# Designing a minibinder against a phage XkdN-like protein

The site on this phage XkdN-like protein poses a problem of mixed chemistry. Its helices present leucine, isoleucine, valine and phenylalanine side chains close to both acidic and basic residues. A binder must fit this surface while paying the cost of stripping water from any polar group it covers.

Target sequence: MDNKKEMVTIEDILRRKEYFAKKSEETKQLYIPSLDGNIEISKPDRMLCLDAIEMEDAVEGDKYFVYEIVKSPNLKSEKLHAEFGCKDNPLDIVDVLKDNPLDIVDVLFEAGEITDIVKIATKFAGFGVVEEIEDLKN

Starting binder, 80 residues: SIEELIEIVKRKGENYFNGDGPSSSSSASGRISLLLYSMLDVVPDLEAAIEAGDEEEVAELEAMLRELYAKLEEEEAAQQ

All structures and binding outcomes here come from computation and are predictions, not measurements. Each design mutates the parent sequence, meaning the best binder so far, and is compared with it.

## The first helix and the target's basic residues

The first design carries Y16H. Binder Tyr16, in the first helix, only grazes target Lys119. This variant is predicted to bind no differently from the parent sequence. The histidine rests against Lys119 and makes a backbone hydrogen bond with it, but the closer contact brings no evident advantage, and Tyr16 stays.

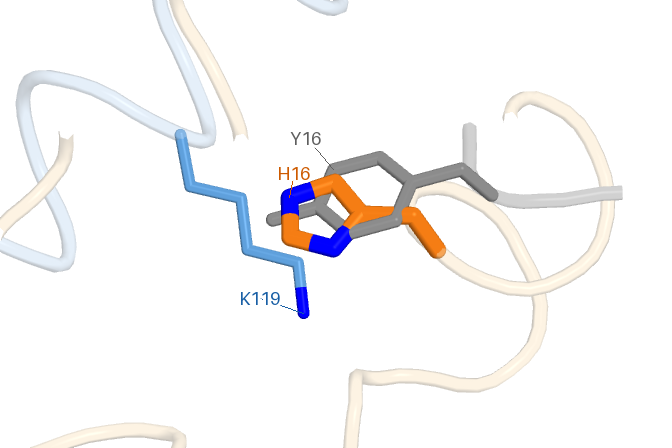
Y16H beside target Lys119, with the old side chain in gray, the new one in orange and target residues in blue. In every panel, a dashed line is a polar contact in that particular model; the text goes by what most predictions agree on, which may be fewer bonds.

D41H alters the second helix, where binder Asp41 lies against target Arg46 and holds it through a salt bridge and a backbone hydrogen bond. The variant suffers a large loss of predicted affinity and is discarded. The model gives no reliable bound arrangement, so new contacts cannot be described. A mostly neutral histidine is probably a poor substitute for a carboxylate next to arginine.

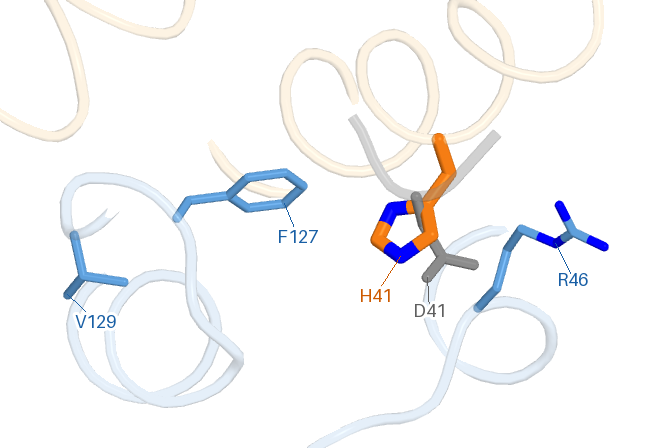
D41H with target Arg46, Phe127 and Val129.

F17E replaces a binder ring that lies on target Thr122 and Lys123 and makes a backbone hydrogen bond with the lysine. According to the prediction, the mutation makes the binder worse at holding the target. Glutamate keeps only a glancing contact with Lys123. An acid might seem a natural partner for lysine, but the ring's broad contact is apparently worth more, and Phe17 remains.

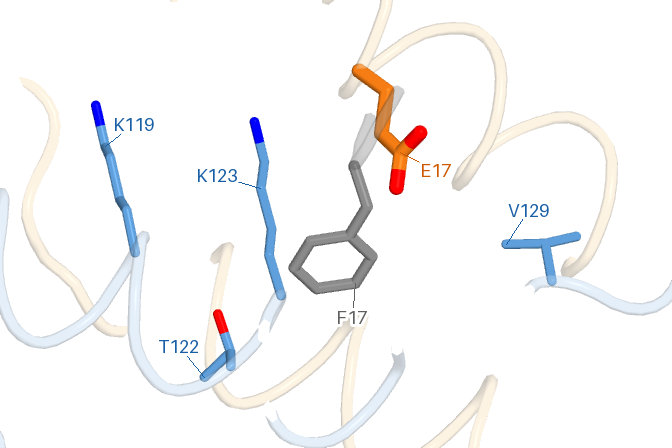
F17E with target Lys119, Thr122, Lys123 and Val129.

## The aromatic contacts and their surroundings

Y37F removes a hydroxyl from the second helix. Binder Tyr37 sits against target Cys49, Thr122, Ala125 and Gly126, and hydrogen-bonds to the backbone of target Pro44. Predicted affinity increases, and the variant becomes the parent sequence. Phenylalanine gives up the hydrogen bond but keeps the same packing partners. The hydroxyl may cost more to dehydrate in this largely nonpolar setting than its bond returns.

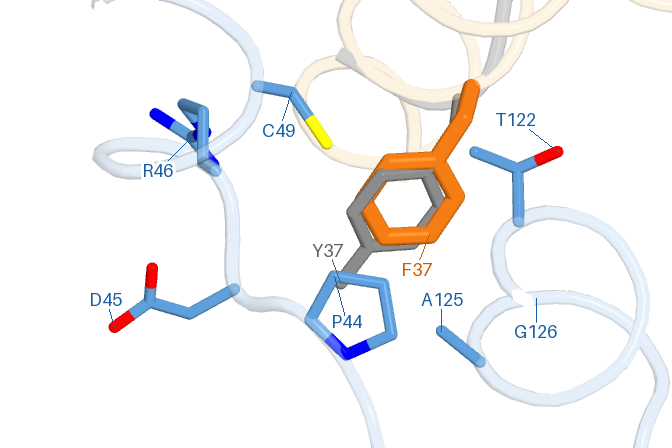
Y37F with target Pro44, Cys49, Thr122, Ala125 and Gly126.

N15A changes a first-helix residue with no lasting contact to the target. With this mutation, the target is expected to be held equally tightly. Alanine also stays clear of the interface, which fits the neutral result, and the mutation is not kept.

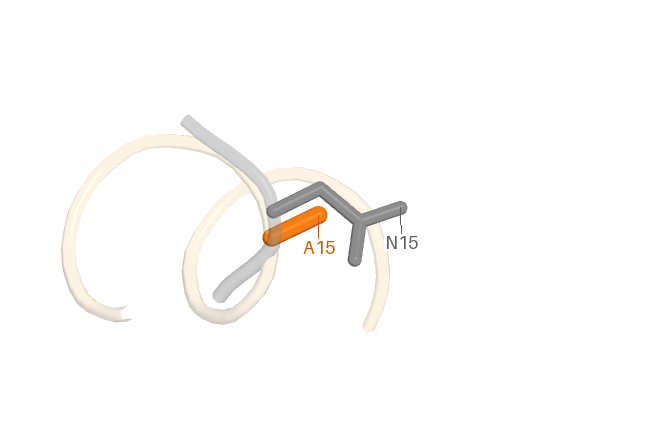
N15A, with no target residue near enough to be drawn.

F17E is next made in the Phe37 background, where binder Phe17 touches target Phe127 as well as Thr122 and Lys123. In the model, the mutation appears to compromise binding, and it is set aside. Glutamate reaches only Phe127, losing the other packing and the backbone hydrogen bond to Lys123. A small, charged side chain again seems unable to cover this patch.

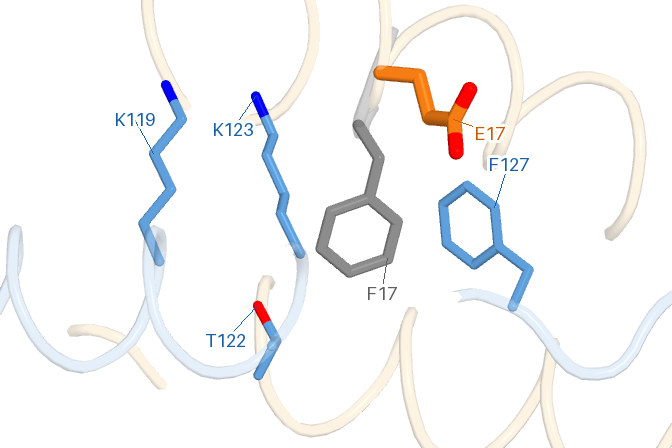
F17E with target Lys119, Thr122, Lys123 and Phe127.

F17Y adds a hydroxyl to the same ring on target Thr122, Lys123 and Phe127. The variant is predicted to bind about as well as the parent sequence, which is retained. Tyrosine preserves that packing, extends it to target Lys119 and hydrogen-bonds to Thr122, while the backbone bond to Lys123 disappears. Binder Ser33 also comes against target Val118. Together with the glutamate results, this suggests that the ring is what matters at position 17.

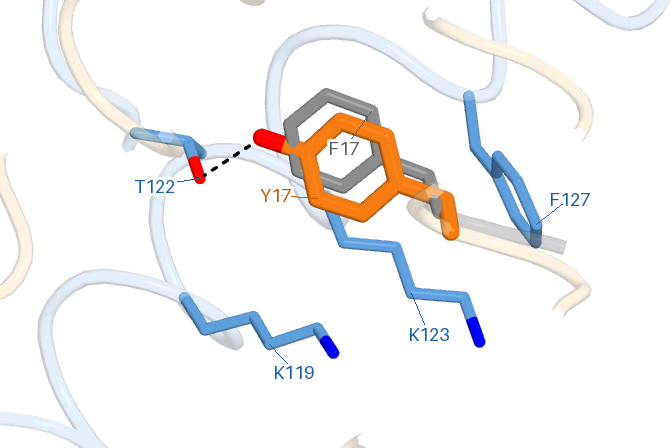
F17Y with target Lys119, Thr122, Lys123 and Phe127, the old binder overlaid on the new pose.

## The second helix and its neighbors

G30N/R31Q/L34R/L40F changes the second helix and the loop before it. Binder Gly30 makes a backbone hydrogen bond with target Asp62. Binder Arg31 lies on target Ile53 and Ala58 and bonds to the backbone of Ala52, Ile53 and Met55. Binder Leu34 nestles among target Cys49, Ile53, Phe65 and Val118, while binder Leu40 has no consistent partner.

The variant loses predicted affinity and is dropped. The binder shifts position, and its residues 16 and 17 lose contact with target Lys119 and Lys123, respectively. Asn30 hydrogen-bonds to target Asp62 and Arg34 forms a salt bridge with it, but Gln31 lacks the arginine's backbone bonds, and Phe40 stays off the target. Those lost bonds and a charge among nonpolar groups are plausible causes, though the mutations' effects cannot be separated.

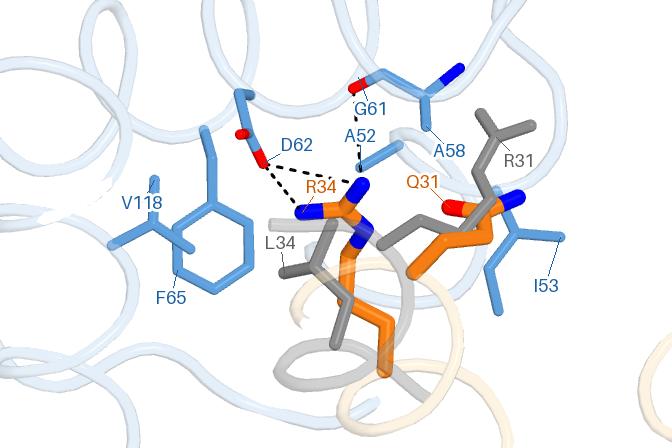
L34R and R31Q with target Ala52, Ile53, Ala58, Asp62, Phe65 and Val118.

F37K exchanges the binder ring on target Cys49, Thr122, Ala125 and Gly126 for a flexible, charged chain. According to the prediction, the binder becomes worse at holding the target, so Phe37 stays. Lysine touches only Thr122 and Ala125. Binder Val42 also parts from target Arg46, and binder Leu68 from target Leu50. As with tyrosine, the likely lesson is that this spot prefers a wholly nonpolar side chain.

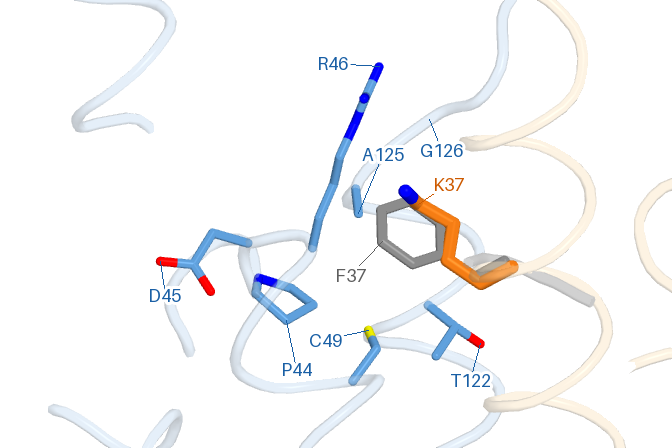
F37K with target Cys49, Thr122, Ala125 and Gly126.

Y16L/S23D/L35V/K71L spans all three helices and a loop. In the parent sequence, binder Tyr16 rests on target Lys119 and binder Leu35 on target Ile53. Binder Lys71 brushes target Ile53 and Glu54, and binder Ser23 makes no persistent contact. Predicted affinity decreases sharply, and the design is abandoned. No trustworthy complex emerges. A shorter side chain at position 35 might weaken packing on Ile53, but no single mutation can be blamed.

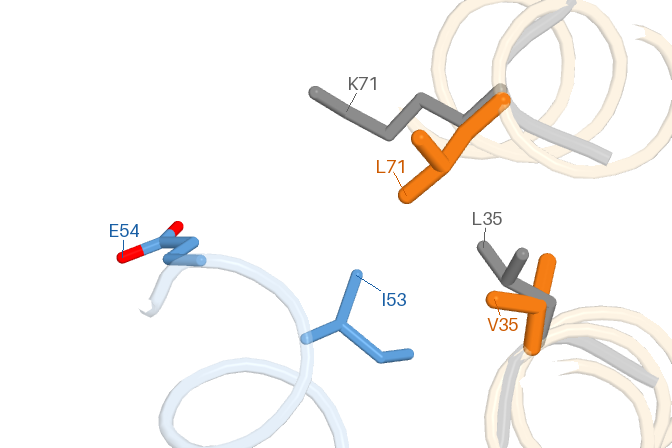
L35V and K71L with target Ile53 and Glu54.

## The loop and the first helix

S29N alters a binder loop residue that lightly touches target Ala58, Asp62 and Thr115. With this mutation, the target is expected to be held more tightly, and the variant becomes the parent sequence. Asparagine settles against Ala58. One firm contact may serve better than several marginal ones, although the contacts offer only a partial explanation.

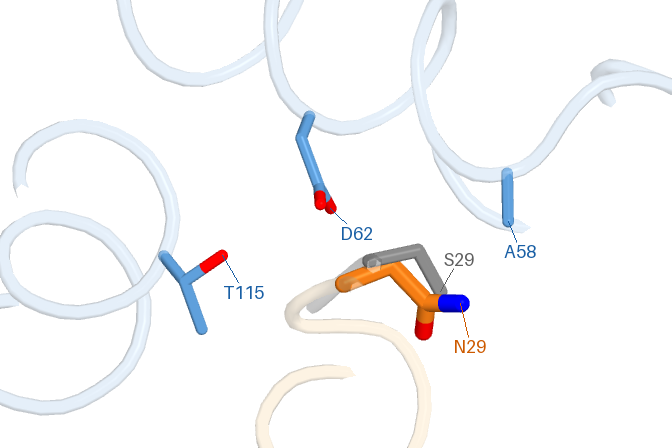
S29N with target Ala58, Asp62 and Thr115.

N15A returns in this background, where binder Asn15 still has no steady partner on the target. The mutation appears neutral for predicted binding. Alanine finds no partner either, and the parent sequence is unchanged.

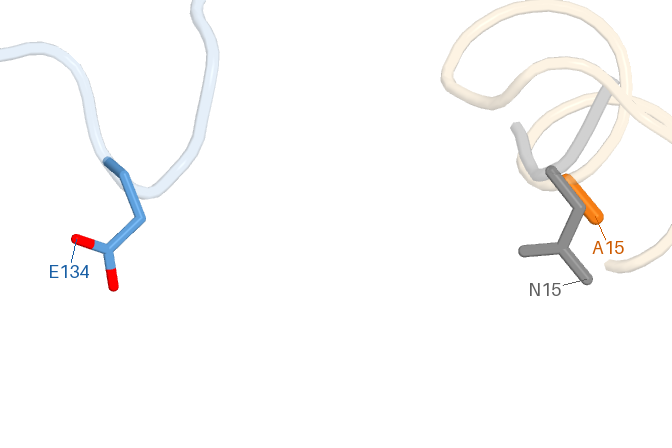
N15A with target Glu134.

G30T adds a branched side chain where the binder's backbone hydrogen-bonds to target Asp62. This variant is predicted to be a weaker binder than the parent sequence and is not kept. Threonine bonds to Asp62 and presses against it and against target Thr115, Val118 and Lys119. However, the binder shifts, separating its Tyr16 from Lys119 and its Asn29 from target Ala58. The earlier design containing Asn30 also shifted, which suggests that only glycine lets the loop sit in its original place.

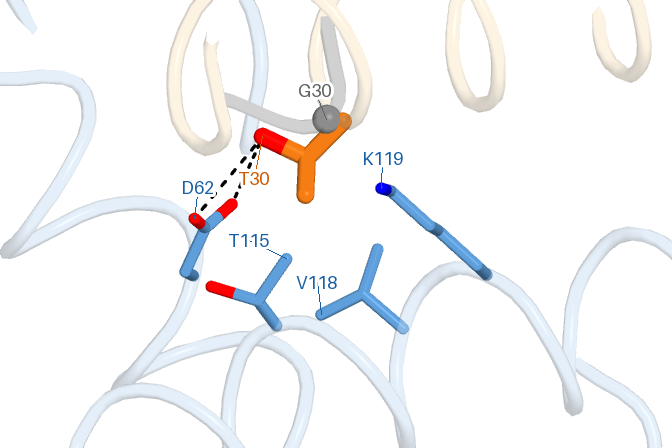
G30T with target Asp62, Thr115, Val118 and Lys119, the old binder overlaid on the new pose.

Y16H is now made with binder Tyr16 resting on target Lys119. The variant keeps its predicted affinity. Histidine lies on the same lysine, so either ring seems adequate, and the parent sequence stands.

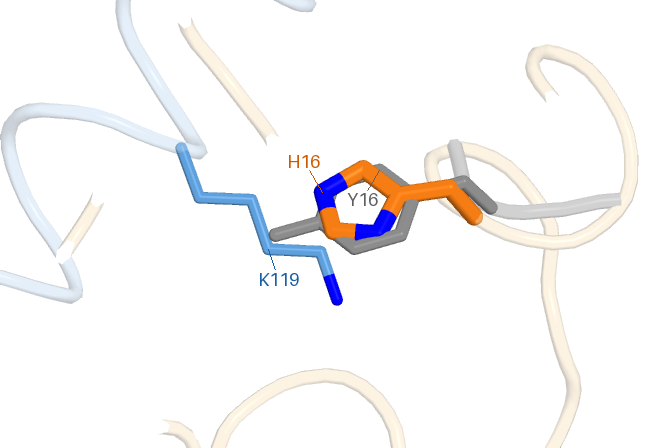
Y16H with target Lys119, the old binder overlaid on the new pose.

## The interface margins and the third helix

Y16H/P44A/I50E/A78R combines that mutation at the Lys119 contact with changes to binder Pro44, Ile50 and Ala78, none of which regularly touches the target. According to the prediction, the binder becomes better at holding the target, and all four mutations are carried forward.

His16 lies on target Lys119 and makes a backbone hydrogen bond with it, while the other new residues stay off the interface. A close approach between the like charges of binder Glu67 and target Glu54 also disappears. Y16H alone was neutral in the model, so the gain probably involves the other mutations. Replacing a proline could steady the second helix, for example, but this design does not isolate that effect.

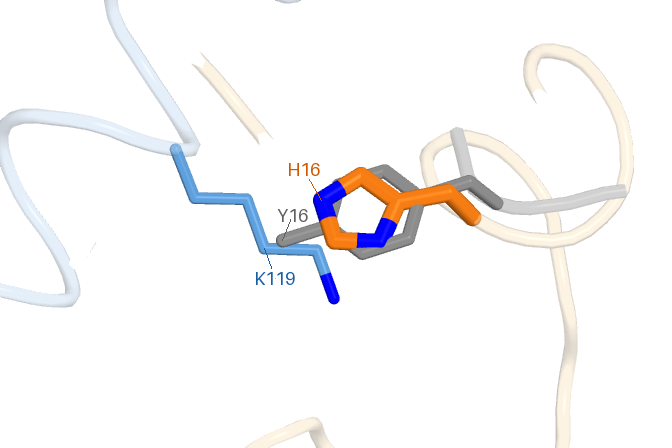
Y16H with target Lys119.

L68E places an acid in the third helix, where binder Leu68 lies against target Leu50. Predicted affinity falls steeply, and the mutation is rejected. Glu68 leaves Leu50 and forms a salt bridge with target Arg46, which loses its bridges to binder Asp41 and Asp45. New contacts, including those between binder Ser38 and Arg46, do not compensate. The added acid appears to sacrifice nonpolar packing while drawing the arginine away from its established partners.

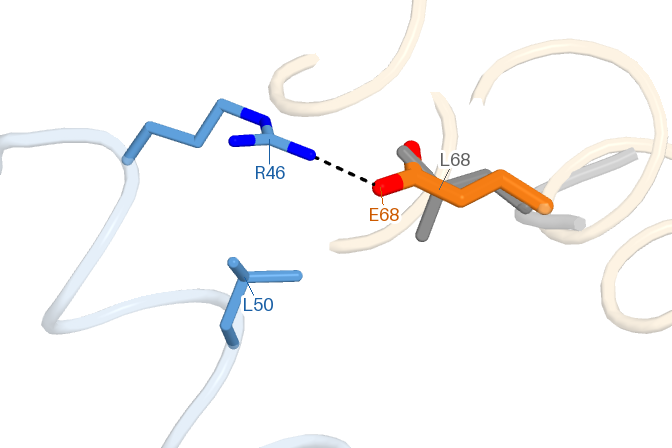
L68E with target Arg46 and Leu50.

## What the target asks of a binder

The best design overall carries Y16H/S29N/Y37F/P44A/I50E/A78R. It is predicted to bind far better than the starting sequence, and its interface is modelled with confidence.

Final sequence: SIEELIEIVKRKGENHFNGDGPSSSSSANGRISLLLFSMLDVVADLEAAEEAGDEEEVAELEAMLRELYAKLEEEEARQQ

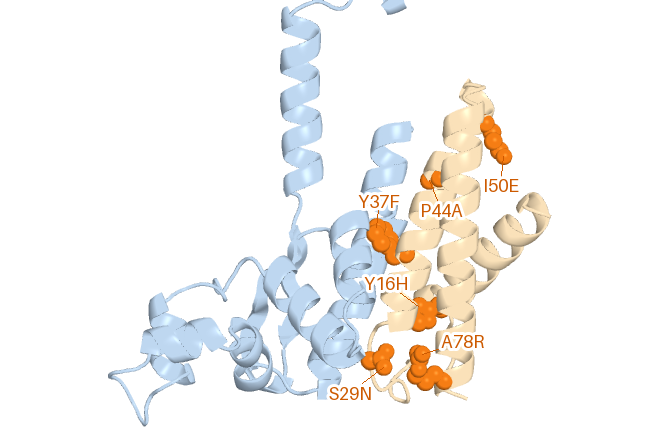
The final complex, with the target in pale blue, the binder in pale orange and side chains that differ from the start as orange spheres.

The predictions favor a nonpolar center with charged partners around it. Binder position 37 does best with phenylalanine against target Cys49, Thr122, Ala125 and Gly126. Position 17 suits phenylalanine or tyrosine over target Thr122, Lys123 and Phe127, and position 68 suits leucine against target Leu50. Binder Leu34, Leu35 and Arg31 cover target Ile53, with the arginine also bonding to the nearby backbone, although these residues were changed only in groups.

At the margins, the predictions favor keeping binder Asp41, alongside Asp45, paired with target Arg46. The binder's loop is best served by asparagine at position 29 and glycine at 30, while position 16 accepts tyrosine or histidine beside target Lys119. The changes to avoid are a charge at position 17, 37 or 68, added bulk at 30 and loss of the acid at 41. In these models, a new hydrogen bond or salt bridge is a poor bargain when it displaces good packing.